Reading a nanobody's interface with a HAD family hydrolase

The surface this nanobody covers on its target, a HAD family hydrolase, is a valine-rich strand flanked by helices and by loops dotted with aspartates. The binder meets it with its three variable loops (CDR1, CDR2 and CDR3) and part of its framework.

Target sequence: MQPADYDVWLFDLDGTLVDTEWSYTREVFDRVGDRVGHEFSDYQAEVLWHGLGGSRDAQLREWGFEPSAFWDAFHDVEDPTARAEATYLHEDAAQVADLDRPTGVVTHCAEFLTEPVMDSLDIGDWFDVVVCCDDDTGWKPDPRPIELALDGLDAGPNHDGVYVGDAESDVGAARNAGLDGVHVERHDPHKRGHCVLGDHRVESFDDLFLAPRCAD

Starting binder: QVQLQESGGGLVQPGGSLRLSCAASGFTVNDYYMYWVRQAPGEGREWVSVIRPGSGGAYYADSVKGRFTIARDNVKNTLYLLMDSLKSDDTAVYYCAARKDRYITPSVVRHWGQGTQVTVSS

All structures and changes in binding here come from computation, not measurement. Residues are numbered sequentially along each chain, without an antibody scheme. Each candidate mutates the working design, meaning the best binder so far, and is compared with it.

Candidate 1. What do T105W and R110L do in CDR3? Prediction: The pair is computed to be highly unfavorable. Binder Thr105 only grazes target Leu148, while binder Arg110 forms salt bridges with target Asp151 and Asp154. The mutant cannot be placed reliably on the target, so either the added bulk or the lost charge could be responsible.

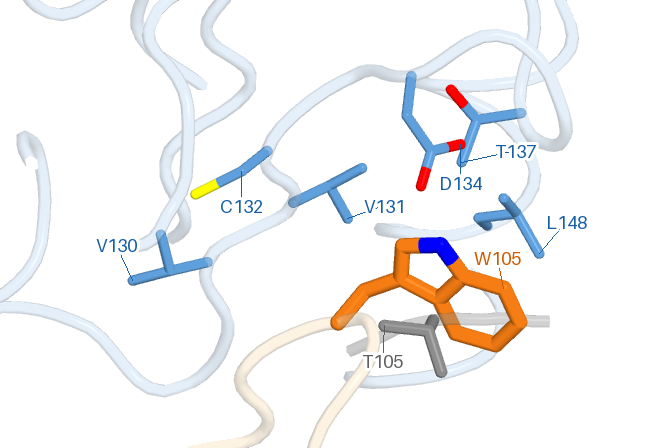
T105W near target Val130 and Leu148, with the old side chain gray, the new one orange and target residues blue. Here and below, any dashes link polar atoms that lie close in one sampled model; some don't hold up in repeat predictions, and the text doesn't count them.

Candidate 2. How does Y103G, also in CDR3, fare? Prediction: It is predicted to weaken binding greatly. Binder Tyr103 lies against target Glu111 and Glu115 on a helix and Val130 and Cys132 on the strand. Glycine has no side chain to span them, and no convincing complex emerges, suggesting that the ring is an anchor.

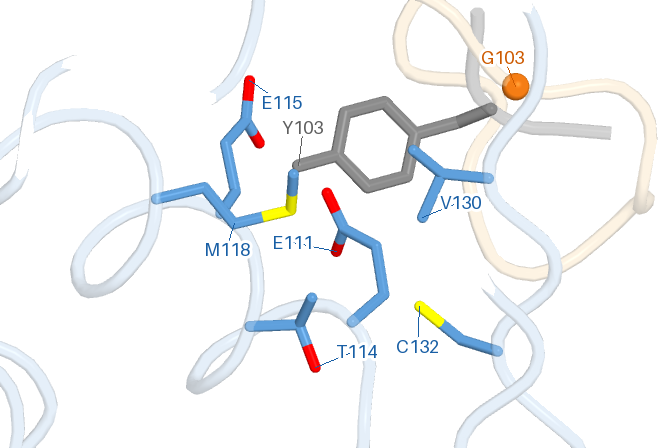
Y103G beside target Glu111, Glu115, Val130 and Cys132.

Candidate 3. What about Y35R in CDR1 with Y59M in CDR2? Prediction: Together they are predicted to strengthen binding greatly. Binder Tyr35 hardly reaches the target, whereas arginine forms a salt bridge with target Asp154 and a hydrogen bond to the Leu153 backbone. Binder Met59 keeps tyrosine's packing on target Asp100, Arg101 and Pro102 but gives up Asp128. The new charge pair is a plausible cause, though neither mutation is isolated here. Both enter the working design.

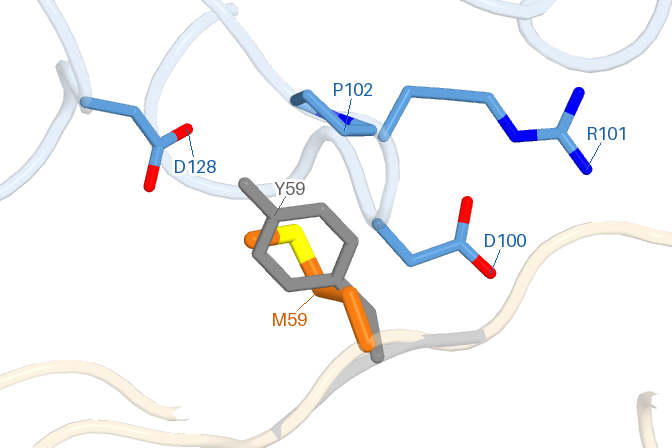
Y59M beside target Asp100, Arg101, Pro102 and Asp128.

Candidate 4. What follows from Y33I in CDR1 plus M59D? Prediction: The pair is predicted to be tolerated, with essentially no change. Binder Ile33 only brushes target Asp128, where tyrosine packs, and binder Asp59 retains just target Asp100. The thinner contacts do not explain the level result, and the working design stays as it is.

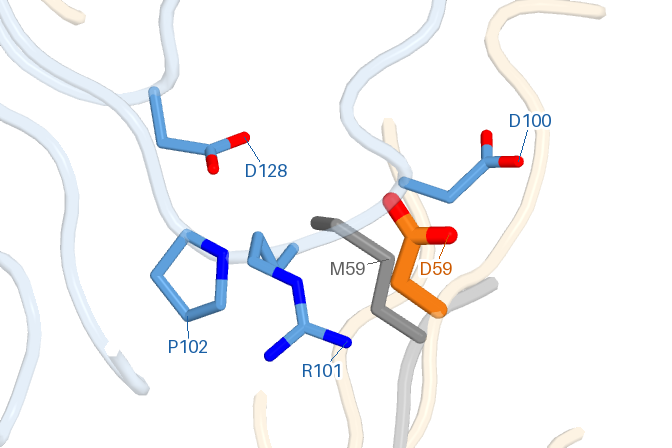
M59D with target Asp100, Arg101 and Pro102.

Candidate 5. How does Y103L compare? Prediction: It is inferior by the score. Leucine keeps contact with target Glu111 and Val130 but misses Glu115 and Cys132. A hydrophobic side chain alone seems insufficient here, probably because it takes a long, flat ring to cover the whole patch.

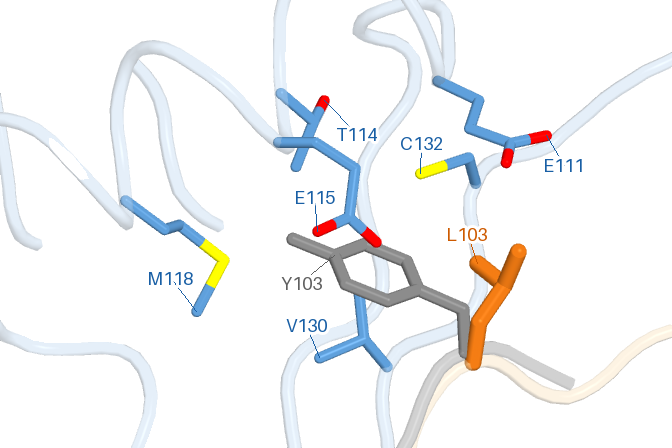
Y103L among target Glu111, Glu115, Val130 and Cys132.

Candidate 6. What happens with R35M and the CDR3 mutation I104Y? Prediction: The combination is predicted to be very damaging. Binder Met35 cannot keep the salt bridge to target Asp154, and binder Trp47 loses its backbone hydrogen bond to that residue. Binder Tyr104 keeps isoleucine's packing on target Val129 and Leu148, loses Val131 and hydrogen-bonds to Asp151. The losses around target Asp154 may outweigh that new bond.

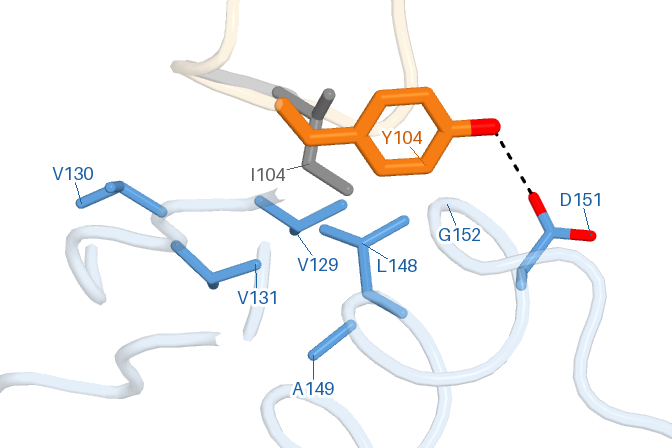
I104Y near target Val129, Val131, Leu148 and Asp151.

Candidate 7. What do R52K and M59Y do in CDR2? Prediction: They are computed to be unfavorable. Binder Arg52 makes a salt bridge with target Asp128 and bonds to the Trp126 backbone, while lysine bonds only to the backbone of target Asp125. Binder Tyr59 regains its hydrogen bond to target Asp128. Arginine's branched tip may matter as well as its charge, though either mutation could contribute.

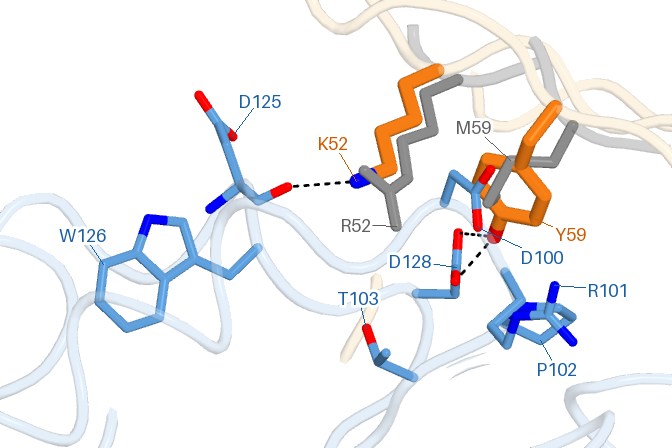
M59Y and R52K with target Pro102, Asp125, Trp126 and Asp128.

Candidate 8. Where does Y103I with R110H land? Prediction: It is predicted to weaken binding. Binder Ile103 holds target Glu115 and Val130 but releases Glu111 and Cys132, and binder His110 lacks arginine's salt bridges to target Asp151 and Asp154. The reduced coverage echoes Y103L, although the two effects cannot be separated.

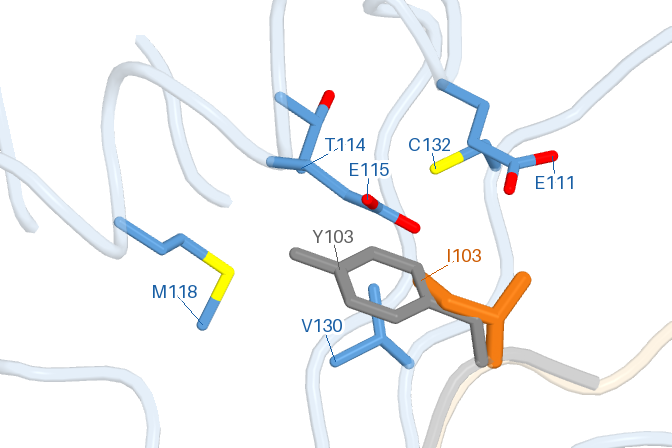
Y103I facing target Glu111, Glu115, Val130 and Cys132.

Candidate 9. What is the effect of G57N in CDR2? Prediction: It is computed to be highly favorable. Neither glycine nor asparagine makes a lasting contact with the target, so direct contacts do not explain this. Nearby binder Arg52 gains packing on target Asp128, and replacing a flexible glycine might steady the loop. G57N joins the working design.

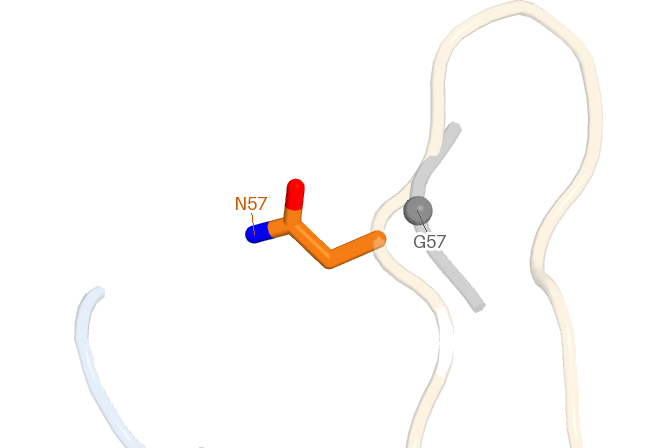
G57N, with no target residue close enough to draw.

Candidate 10. How do R102L and R110H fare in CDR3? Prediction: The pair is predicted to be advantageous. Binder Leu102 gives up arginine's salt bridge with target Asp125, keeps the backbone hydrogen bond to Val130, and adds packing on Phe127, Asp128 and Val129. Binder His110 again loses the salt bridges to target Asp151 and Asp154. A closer fit at the start of the strand may more than repay the lost charge pairs. Both mutations carry forward.

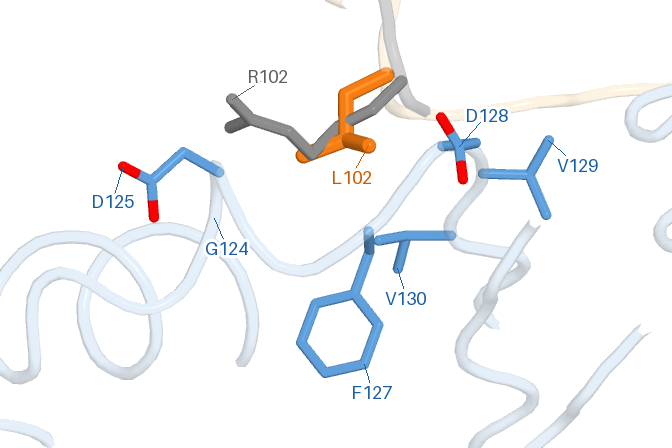
R102L alongside target Asp125, Phe127, Val129 and Val130.

Candidate 11. What comes of M59Y with Y103V? Prediction: This candidate is inferior by the score. Binder Tyr59 lacks methionine's contact with target Pro102, and binder Val103 falls short of target Cys132. Leucine and isoleucine miss that cysteine too, which hints at a shared shortcoming.

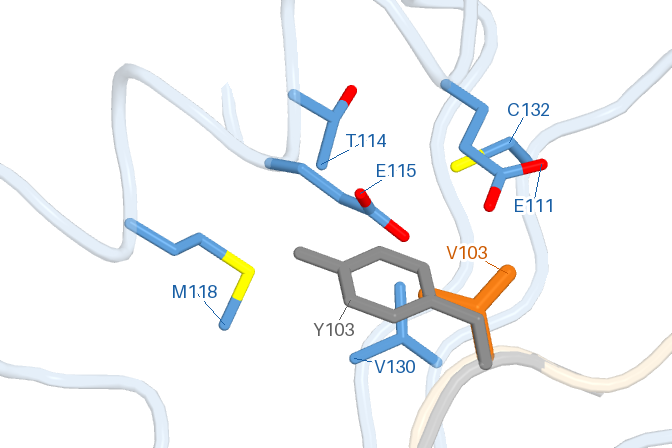
Y103V near target Glu111, Glu115, Val130 and Cys132.

Candidate 12. What about V50I in CDR2 with L102M? Prediction: They are predicted to be very harmful. Binder Ile50 rests on target Pro102, which valine only skims. Binder Met102 keeps target Gly124 and Val130 but loses Phe127, Asp128 and Val129. Branched leucine may fit this spot better, though the extra bulk of binder Ile50 could also matter.

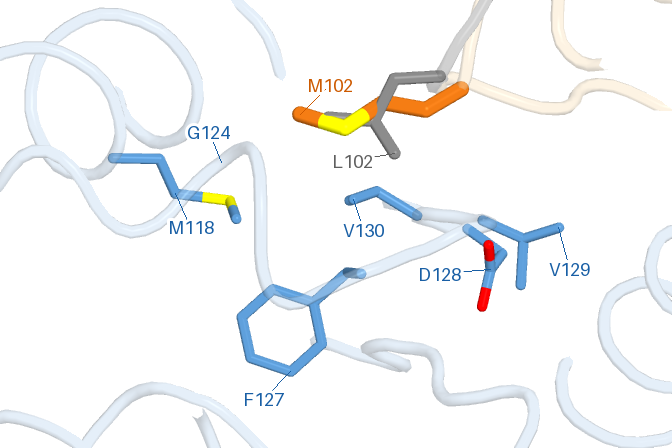
L102M beside target Gly124, Phe127, Val129 and Val130.

Candidate 13. What do R52T and the CDR3 mutation R99Y bring? Prediction: They are predicted to weaken binding sharply. In the working design, binder Arg52 pairs with the side chain of target Asp128, and binder Arg99 hydrogen-bonds to the target backbone at Asp128 and Gly152. Without these arginines the model finds no dependable arrangement, perhaps because the replacements cannot sustain that polar network.

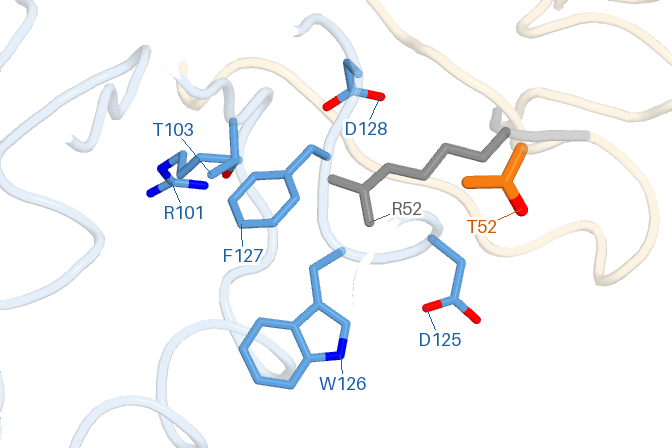
R52T, laid onto the earlier design's pose, near target Asp125, Trp126 and Asp128.

Candidate 14. How do R35Y and L102R, both starting residues, compare now? Prediction: They are far inferior by the score. Binder Tyr35 loses the salt bridge to target Asp154, while binder Arg102 regains one with target Asp125 but packs less widely than leucine. The binder also shifts, and its framework Glu43 and Glu46 lose hydrogen bonds to target Asn158. Either reversal could be responsible.

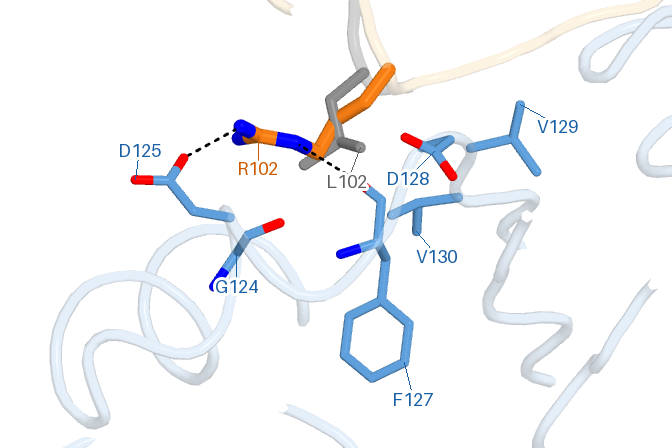
L102R with target Gly124, Asp125, Phe127 and Val130.

Candidate 15. What happens with I104F and T105F? Prediction: The pair is computed to be strongly unfavorable. Binder Ile104 sits against target Val129 and Leu148, its backbone bonded to Val130, while binder Thr105 makes only glancing contact. The mutant has no trustworthy placement. Two adjacent rings may crowd the stretch where CDR3 pairs with the target strand.

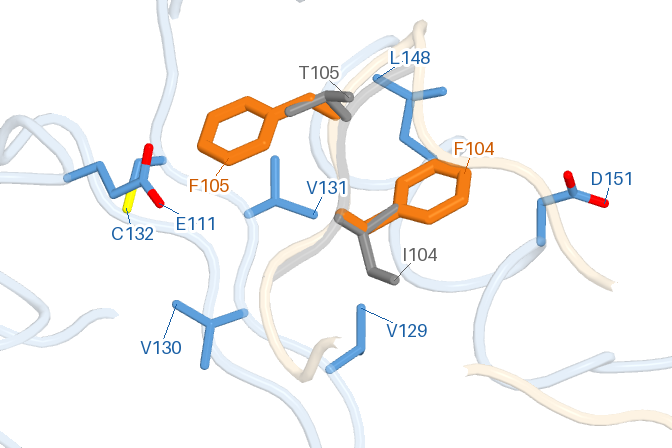
I104F and T105F near target Val129, Val130 and Leu148.

Candidate 16. Where do L102M and Y103N lead? Prediction: They are predicted to be severely damaging. Binder Leu102 and Tyr103 together cover the target from Phe127 to Val130, along with Cys132 and the helix glutamates. The mutant complex is too uncertain to read, but a small, polar asparagine is unlikely to replace the ring's packing.

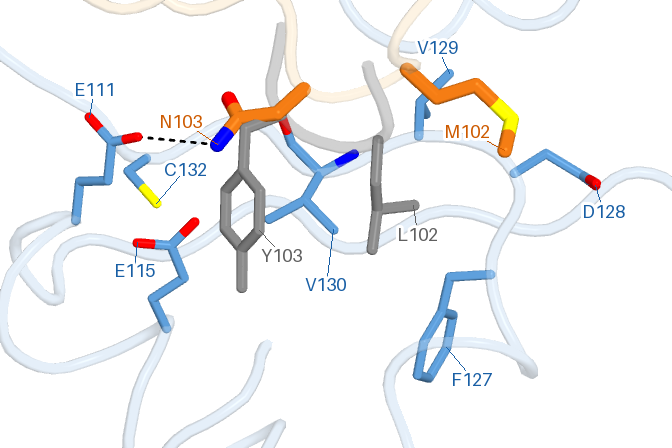
L102M and Y103N with target Glu111, Glu115, Phe127 and Val130.

Candidate 17. What do Y33K and Y103R do opposite acidic target residues? Prediction: They are predicted to weaken binding greatly. Binder Lys33 gains a salt bridge with target Asp128, and binder Arg103 pairs with target Glu111 and Glu115. However, the arginine abandons tyrosine's packing on target Val130 and Cys132. Surface salt bridges compete with water and may be poor payment for that nonpolar contact.

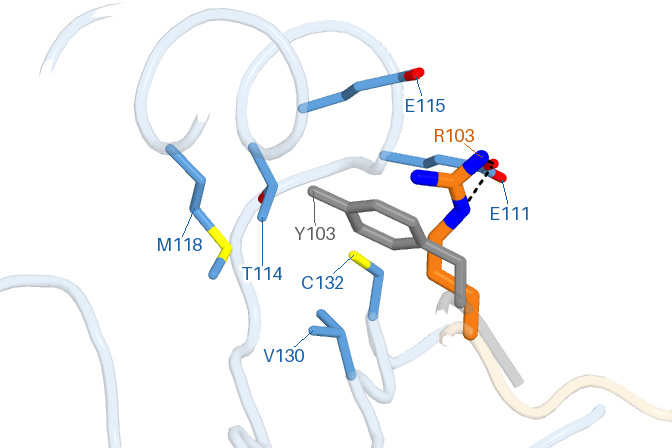
Y103R beside target Glu111, Glu115, Val130 and Cys132.

Candidate 18. How does L102R with Y103I fare? Prediction: The combination is predicted to be harmful. Binder Arg102 finds a salt bridge with target Asp119 but loses packing on Phe127, Asp128 and Val129, and binder Ile103 misses target Cys132. Again, a new charge pair appears not to offset reduced packing.

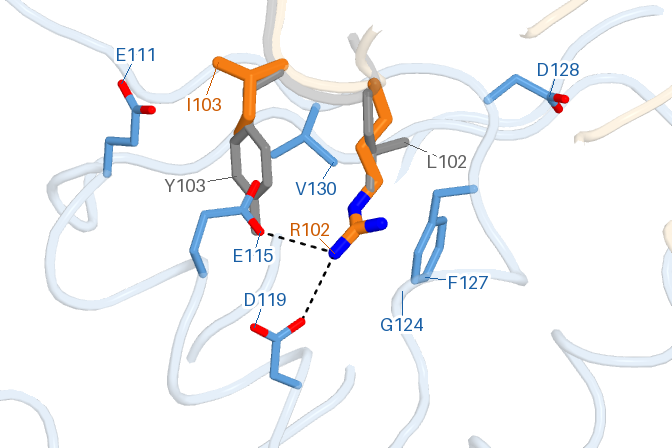
L102R and Y103I near target Glu115, Asp119, Phe127 and Val130.

The best design overall is candidate 10, which carries Y35R, G57N, Y59M, R102L and R110H. It is predicted to bind far better than the start, with a confidently modelled interface.

Final binder: QVQLQESGGGLVQPGGSLRLSCAASGFTVNDYYMRWVRQAPGEGREWVSVIRPGSGNAMYADSVKGRFTIARDNVKNTLYLLMDSLKSDDTAVYYCAARKDLYITPSVVHHWGQGTQVTVSS

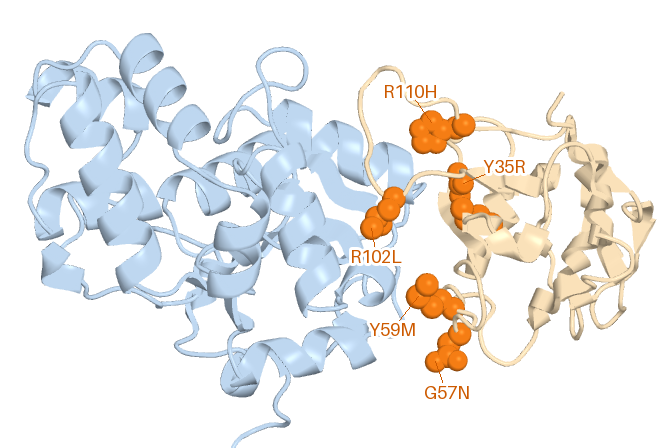
The final complex, with the target pale blue, the binder pale orange and side chains that differ from the start as orange spheres.

What does this target want from a binder? The predictions favor a CDR3 whose backbone pairs with target Val130 and whose side chains pack closely around it: Leu102, Tyr103 and Ile104. The evidence is firmest for the tyrosine, since every candidate that replaces it falls behind, including two single mutants.

Around that core, they favor binder arginines at 35, facing target Asp154, and at 52 and 99, facing target Asp128 and nearby backbone, though this evidence comes from paired mutations. Binder Asn57 is favored despite having no steady contact. Binder positions 33, 59 and 110 appear more forgiving.

The predictions argue against shrinking binder Tyr103, trading strand packing for surface salt bridges, and placing bulky aromatics at binder positions 104 or 105, although those rings are only seen alongside another mutation. Even on this acidic surface, positive charge seems to help only where it leaves the packing intact.